Interviewer: The target is a TNase-like domain-containing protein from Hyphomicrobiales.

Target sequence: MKERMTMRLATIALLAACATAPAAAYDDVPDEIAGRASVIDGDTIEIRGVRIRIGGIDAPESDQTCSRAEGVYLCGNLSAAHLDRLLAGRTVVCRGHDRSYDRIVAACTVAGVDVGSAQVSAGWALDYVRYSKGRYAAAEAEARRAKAGIWQGEFVEPEAWRRARKSERRSR

Starting minibinder: KEKENLLKELLKWAKKYKDEELIKIIEKFVKKIREKSFEEIVEMAGGNPKLLEKYFKSLFIYALVKYKRKKKKKKQ

Predicted starting complex, target first:
């Protein structure tokens, strides 16, 4: 004599733990990233989709003008162009993983040259003492003495330019 | 020809502020730019004629910075 087995209705649990890879997050970036770089502005680059701020320097904004003997010129564009020539399509090595909002902050080298130092000594960025603790002060003093880059004339500090641009947008 | 159109736009932006000090600053820039060739102005825009509109917009921001600093000094 065989007993009837009563099957319970089992709800098929969907084991859809979709392990979707998280969106690319800066927390997953290794301490060192290397590759060819795109220049965003005079102190910011991008390597393999990771935006990198070159630590301890502050360059003119991409829309910023400065003055020289010939008149007012787009110094932000020239700062970015100088950085692009400095990198020259070569492998850039950046080390650091500190976050600054939407990017990492790093020290970068190309062909053994510190990119921040080269940018400051050419007069296309300032020593950003708040974060550098004076790391680029000698490079800046040399640029000032040589009247290099933005030191060939007068300029507004990039922070003051950012404030003026923000104020003008609110007045619209 | 393109230079004159951009200069007219710069003056137009200054007039919206209805402030004689800002207009004077902008008029000084306009005078100096009129004295320059097209090639000289392109060089000041970073050597790329596609940047001319950006250059003229940035001149306005530069004038605003000078204007605000001048007003700050008058306030004492």
């Amino acid at each position: 004599m065989k007993e009837r087995m009563t099957m319970r209705l089992a709800t098929i649990a969907l084991l859809a733990a979709c392990a979707t890879a998280p969106a690319a997050a800066y927390d997953d970036v290794p301490d060192e990233i290397a590759g060819r770089a795109s220049v965003i502005d005079g102190d910011t680059i991008e390597i393999r989709g990771v935006r990198i701020r070159i630590g301890g320097i502050d360059a003119p904004e991409s829309d910023q003008t400065c003055s020289r003997a010939e008149g007012v010129y787009l110094c932000g564009n020239l700062s970015a162009a100088h950085l692009d020539r400095l990198l020259a399509g070569r492998t850039v090595v950046c080390r650091g993983h500190d976050r600054s909002y939407d990017r990492i902050v790093a020290a970068c080298t190309v062909a053994g040259v510190d990119v921040g130092s080269a940018q400051v000594s050419a007069g296309w960025a300032l020593d950003y003492v708040r974060y550098s603790k004076g790391r680029y002060a000698a490079a800046e003093a040399e640029a000032r003495r040589a009247k290099a880059g933005i030191w060939q004339g007068e300029f507004v500090e990039p922070e003051a330019w950012r404030r003026a641009r923000k104020s003008e947008r609110r007045s619209r | 020809k393109e230079k004159e159109n951009l200069l007219k736009e710069l003056l137009k932006w200054a007039k919206k502020y209805k402030d004689e000090e800002l207009i004077k600053i902008i008029e000084k820039f306009v005078k100096k730019i009129r004295e320059k060739s097209f090639e000289e102005i392109v060089e000041m825009a970073g050597g790329n004629p596609k940047l001319l509109e950006k250059y003229f917009k940035s001149l306005f921001i530069y004038a605003l910075v000078k204007y605000k600093r001048k007003k700050k000094k008058k306030k004492q």

Designer: All structures and binding outcomes here are computed estimates, and none has been measured.

Interviewer: Binder M44 rests against target G71, V72 and Y73, and its backbone hydrogen-bonds to target L74. Do the predictions say to avoid M44V?

Designer: Yes, predicted binding drops sharply, with no reliable bound arrangement. Valine is short and branches beside the backbone, so it may not reach across that target strand.

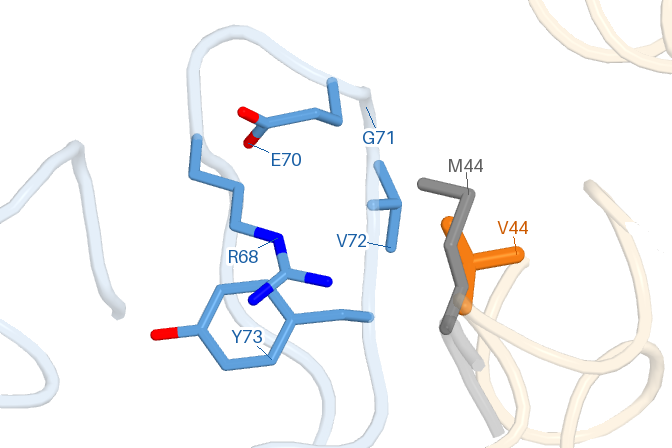
Binder M44V near target R68 and E70 to Y73, with the old side chain gray, the new one orange and target residues blue. Only one of the repeated predictions is pictured each time, with dashes for its possible hydrogen bonds; a bond that most other predictions lack is treated as absent in the text.

Interviewer: Binder K36 hydrogen-bonds to target E70's backbone, L51 touches target L74 and N77, and L64 touches target E168. Is predicted binding lower or higher after K36M/L51R/L64R?

Designer: Lower, and the binder's placement is uncertain. Losing a hydrogen-bond donor or charging two nonpolar contacts could be responsible.

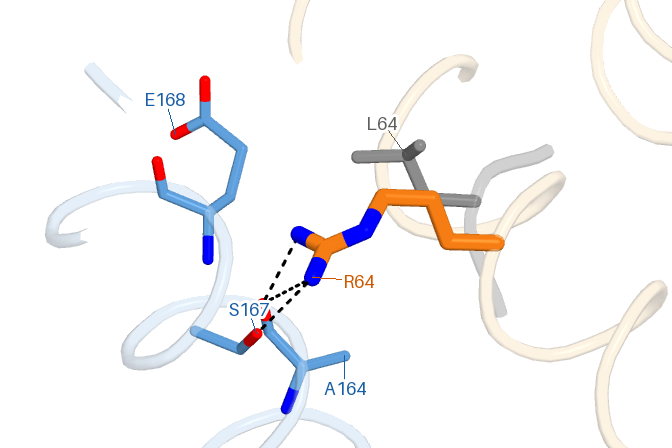
Binder L64R with target A164, S167 and E168.

Interviewer: Binder A45 grazes target L74 and N77, while K68 hydrogen-bonds to target S167. Is A45I/K68L expected to bind worse?

Designer: Yes, worse, with no dependable docking. Isoleucine may crowd the site, and leucine cannot keep that hydrogen bond, but their effects are inseparable here.

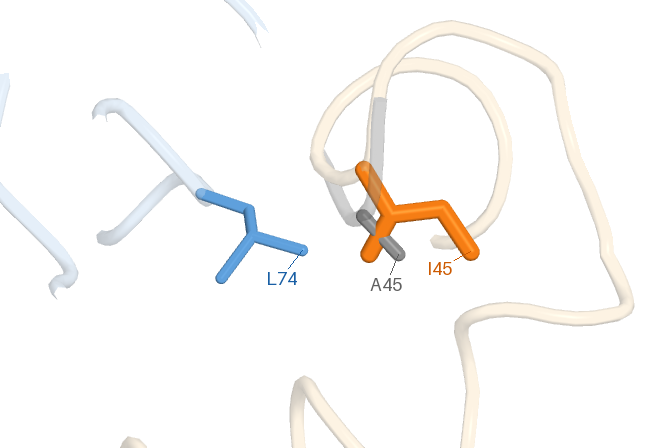
Binder A45I beside target L74.

Interviewer: In which direction does M44D, replacing the binder methionine that lies along target G71 to Y73, push predicted binding?

Designer: Steeply downward, leaving no trustworthy complex. Aspartate probably brings too little nonpolar surface, plus a negative charge near target E70.

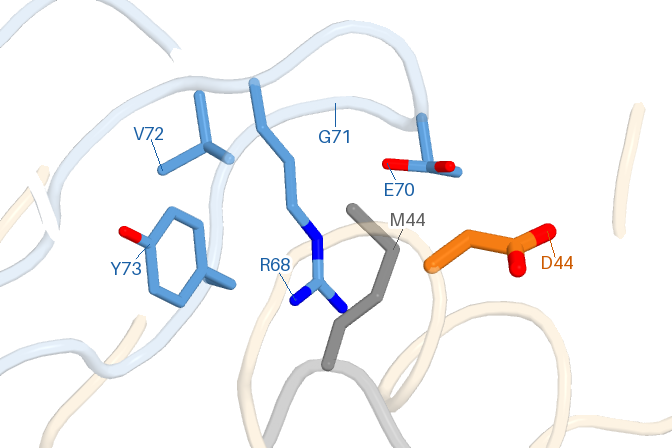
Binder M44D, overlaid on the earlier design's pose, with target R68 and E70 to Y73.

Interviewer: Should M44L, at that same strand contact, be avoided?

Designer: No, it boosts predicted binding and becomes the running best. Leucine keeps methionine's contacts, including the backbone hydrogen bond, and adds target E70. It branches farther out than valine and is less flexible than methionine, which may suit this surface.

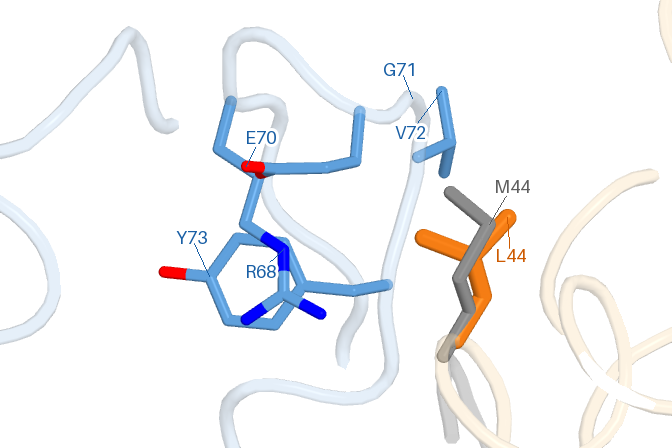
Binder M44L with target R68 and E70 to Y73.

Interviewer: Binder A45 still grazes target L74 and N77, I61 sits against target W161, A164 and R165, and R69 touches target V156. Is predicted binding lower or higher after A45I/I61V/R69W?

Designer: Much lower, without a settled binding position. Shortening I61 could loosen its fit against the target helix, though either bulkier swap could also interfere.

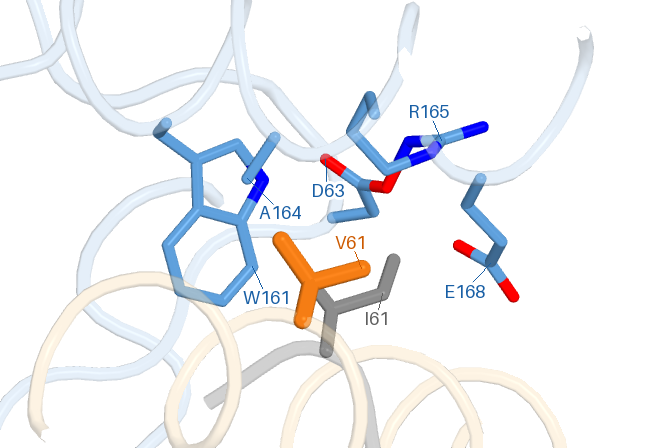
Binder I61V with target D63, W161, A164, R165 and E168.

Interviewer: Binder K36 bonds to target E70's backbone, L44 covers target E70 to Y73, and F60 leans on target E168. Is K36A/L44K/F60E expected to bind worse?

Designer: Yes, far worse, and its placement is unresolved. It removes a hydrogen-bond donor, charges a nonpolar contact and puts an acid near target E168. Any of these might hurt.

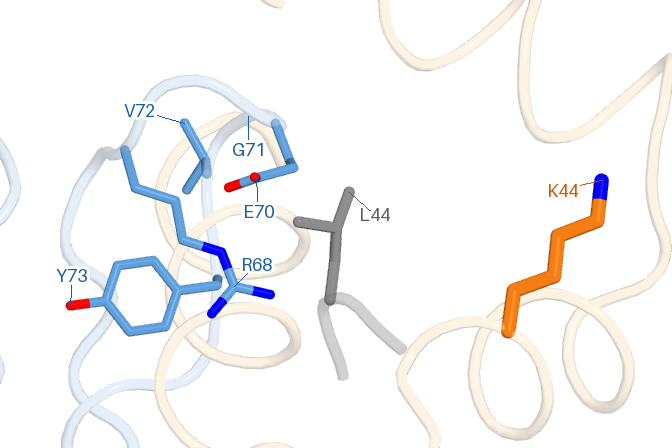
Binder L44K, overlaid on the earlier design's pose, with target R68 and E70 to Y73.

Interviewer: Binder L51 nestles against target L74. In which direction does L51I push predicted binding?

Designer: Downward. Isoleucine only brushes target L74 and N77. The two side chains are equal in size, so the earlier branch point probably spoils the fit.

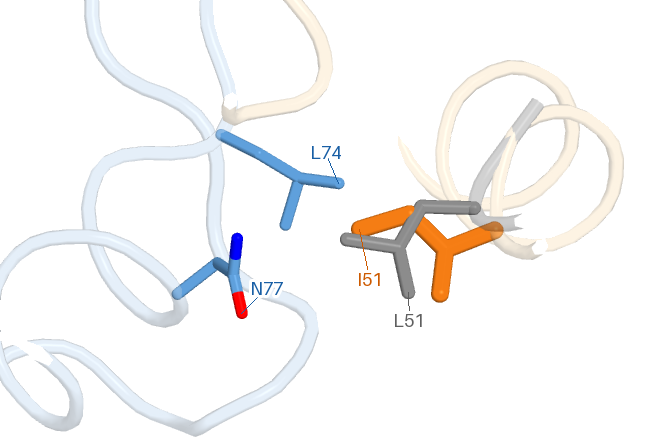
Binder L51I with target L74 and N77.

Interviewer: Binder Y17 lightly touches target E168 and S171. Y55 lies against target V72 and Y73 and hydrogen-bonds to V72's backbone. Should Y17H/Y55F be avoided?

Designer: Yes, predicted binding falls steeply, and no convincing complex emerges. Phenylalanine lacks the hydroxyl for that bond, a plausible cause, although Y17H may contribute.

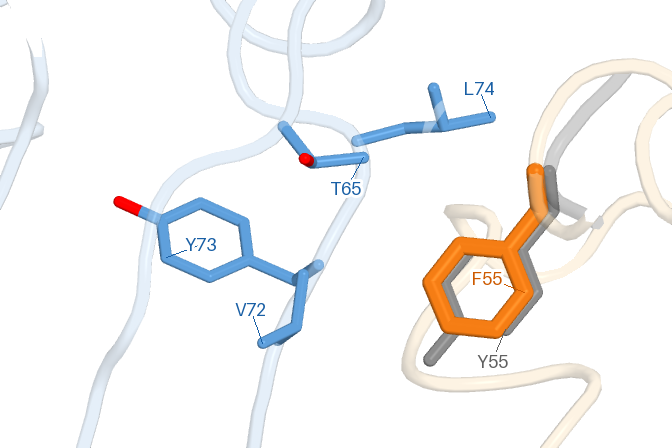
Binder Y55F with target T65, V72, Y73 and L74.

Interviewer: Binder E9 and R34 have no lasting target contact, while L44 spans target E70 to Y73. Is predicted binding lower or higher after E9M/R34K/L44M?

Designer: Much lower. Methionine keeps the backbone bond and touches target E70 and Y73, but loses G71 and V72. Binder K57 also ends up near the like-charged target R172. This fits the earlier preference for leucine, though the other swaps, still off the interface, could act indirectly.

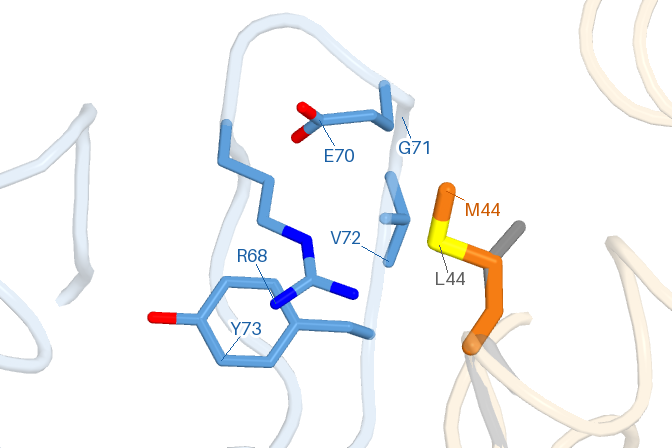
Binder L44M with target R68 and E70 to Y73.

Interviewer: Binder R69 rests on target V156. Is the R69E variant expected to bind worse?

Designer: No, better, and it becomes the running best. Glutamate only skims V156, but binder Y17 gains a hydrogen bond to target E168, K54 gains one to target N77, and I61 meets target E168. The benefit may be indirect, since the local contacts don't explain it.

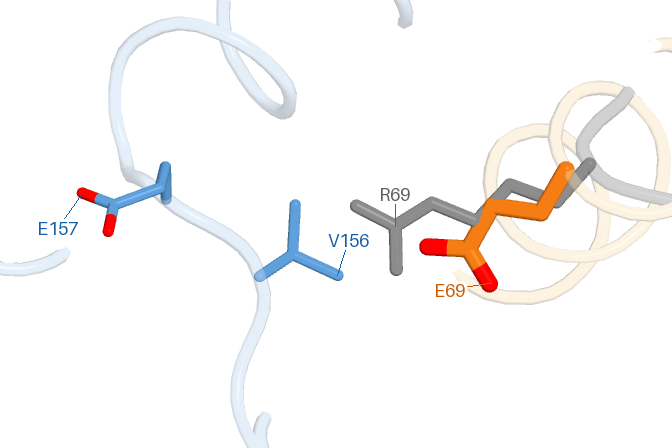
Binder R69E with target V156 and E157.

Interviewer: Binder F29 grazes target V72, L64 touches target E168, and K68 bonds to target S167. In which direction does F29A/L64K/K68L push predicted binding?

Designer: Far downward, with no clear docking. Position 64 again receives a charge, but removing F29's ring might also unsettle the binder's own fold.

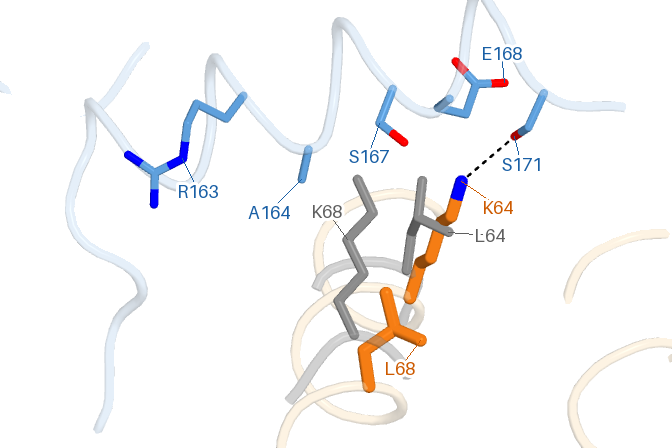
Binder L64K/K68L with target R163, A164, S167, E168 and S171.

Interviewer: Binder A45 brushes target L74. Y55 covers target V72 to L74 and bonds to V72's backbone. S58 bonds to target D63's backbone and touches target W161. Should A45F/Y55I/S58I be avoided?

Designer: Yes, predicted binding drops heavily, and the placement is unreliable. Two hydroxyls disappear and two small residues become bulky, so both lost bonds and crowding are plausible.

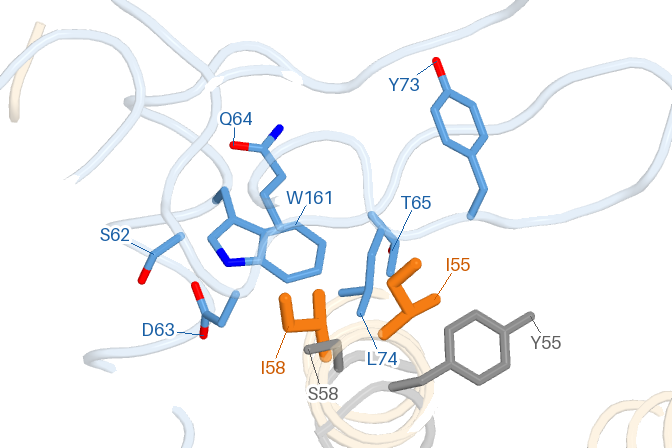
Binder Y55I/S58I, overlaid on the earlier design's pose, with target S62 to T65, Y73, L74 and W161.

Interviewer: Binder L44 lies along target E70 to Y73, L59 touches target V72, and L64 touches target E168. Is predicted binding lower or higher after L44I/L59I/L64V?

Designer: Much lower, with no credible complex. All three new side chains branch beside the backbone, which tends to suit helices less and may distort the packing.

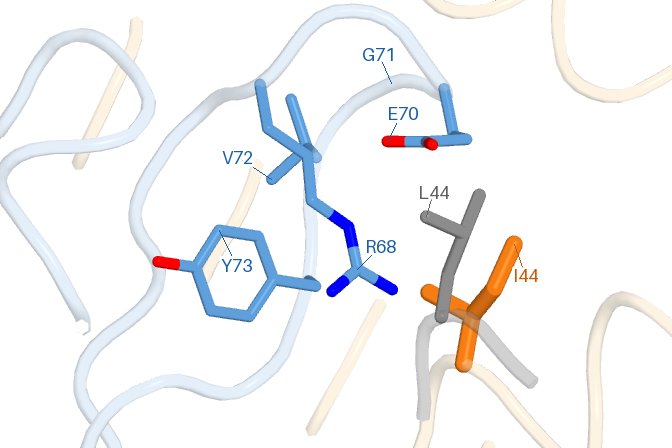
Binder L44I with target R68 and E70 to Y73.

Interviewer: Binder W13 touches and hydrogen-bonds to target E168, while S58 meets target W161 and bonds to D63's backbone. Is W13R/S58G expected to bind worse?

Designer: No, better, so both swaps enter the running best. R13 forms a salt bridge with target E168, despite nearby target R172, and G58's backbone bonds to target T65. Binder Y55 gains target T65, and Y62 gains target V156 and a bond to S67, while Y17 and K54 lose hydrogen bonds. Charge pairing, a closer approach allowed by glycine, or both could explain it.

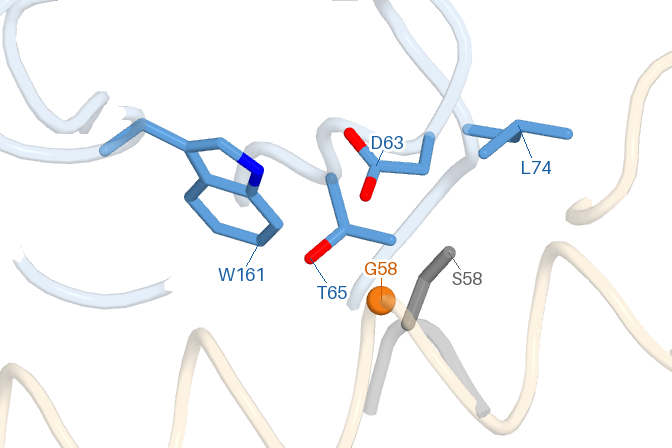
Binder S58G with target D63, T65, L74 and W161.

Interviewer: Binder V65 sits against target V156. In which direction does V65A push predicted binding?

Designer: Nowhere much, so the running best stands. Alanine still reaches V156, suggesting that a methyl group suffices. Binder Y55 loses target T65 and Y62 loses its bond to target S67, without evident cost.

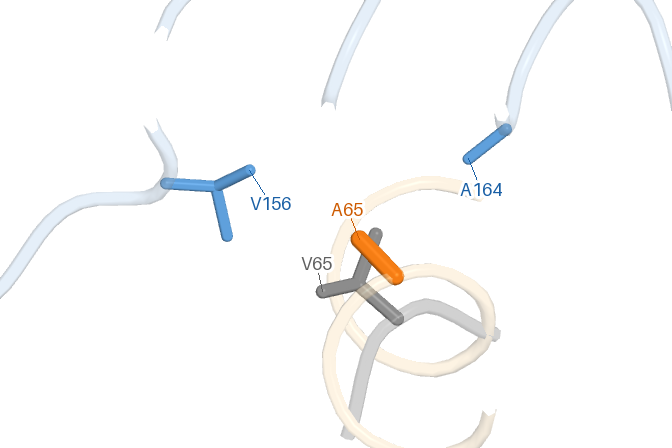
Binder V65A with target V156 and A164.

Interviewer: Binder L11 has no lasting target contact, Y17 now bonds to target S171, and V65 touches target V156. Should L11K/Y17T/V65A be avoided?

Designer: No, it improves predicted binding and becomes the running best. K11 and T17 make no steady target contact, and A65 keeps V156. Binder Y55, L64 and K66 gain target L74, A164 and V156 respectively, and R13 moves clear of target R172. Binder Y55 loses target T65, and K68 loses its bond to target S167. Since V65A alone is neutral, the gain probably involves at least one of the other swaps, perhaps by repositioning the binder's first helix.

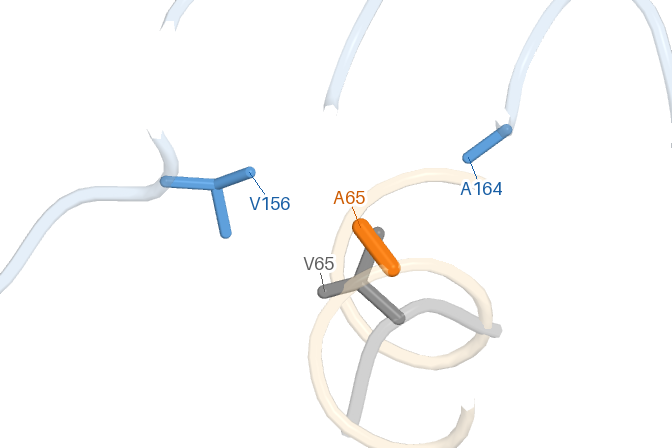
Binder V65A, within the triple swap, with target V156 and A164.

Interviewer: Binder E35 has no lasting target contact, L51 rests on target L74, and K68 now just brushes target S167. Is predicted binding lower or higher after E35K/L51N/K68L?

Designer: Neither, essentially the same, so none is kept. K35 stays off the interface, N51 retains target L74, L68 meets target A164, and binder K54 gains a bond to target N77. Position 51 may therefore depend more on shape than on being nonpolar, though the swaps could offset each other.

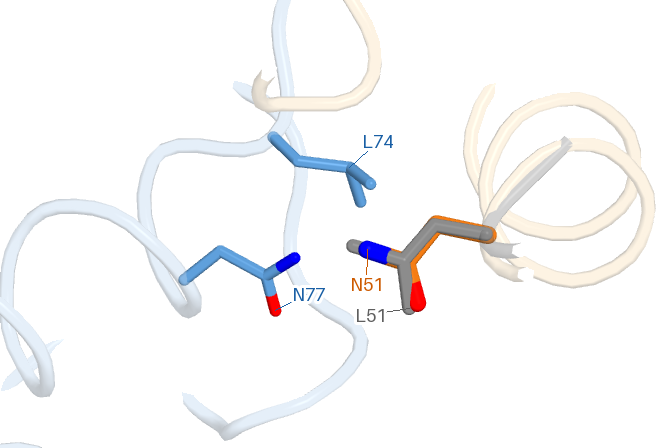
Binder L51N with target L74 and N77.

Interviewer: Which design comes out best overall?

Designer: The one carrying L11K/W13R/Y17T/M44L/S58G/V65A/R69E. It is predicted to bind far better than the start, with a confidently modelled interface.

Final sequence: KEKENLLKELKKRAKKTKDEELIKIIEKFVKKIREKSFEEIVELAGGNPKLLEKYFKGLFIYALAKYKEKKKKKKQ

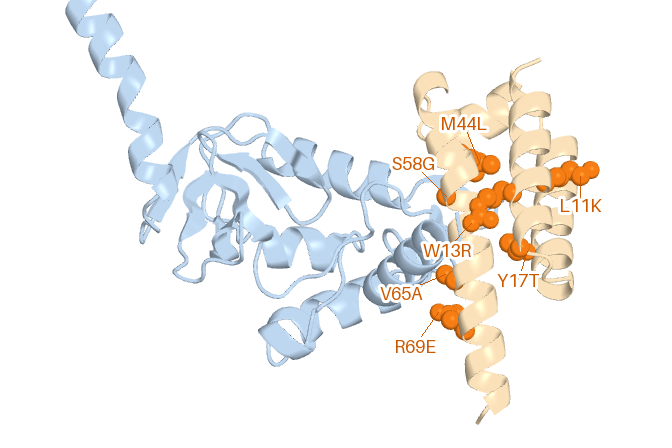
The final complex, with the target pale blue, the binder pale orange and side chains that differ from the start as orange spheres.

Interviewer: What does this target want from a binder?

Designer: The predictions favor covering two patches. Along target E70 to L74, they favor binder leucines at 44 and 51, with L59 beside them and K36 and Y55 hydrogen-bonding to the target backbone. Around target V156, W161 and E168, the best design uses nonpolar F60, I61 and L64, while Y62 bridges both patches. Alanine suffices at 65, glutamate is preferred to arginine at 69, and K66 pairs with target E154. Arginine at 13, facing target E168, and glycine at 58, against target T65, are favored as a pair.

The clearest swaps to avoid are valine or aspartate at 44 and isoleucine at 51. The predictions also lean against bulk at 45 or 58, charge at 60 or 64, and losing Y55's hydroxyl, but those warnings come only from combined swaps.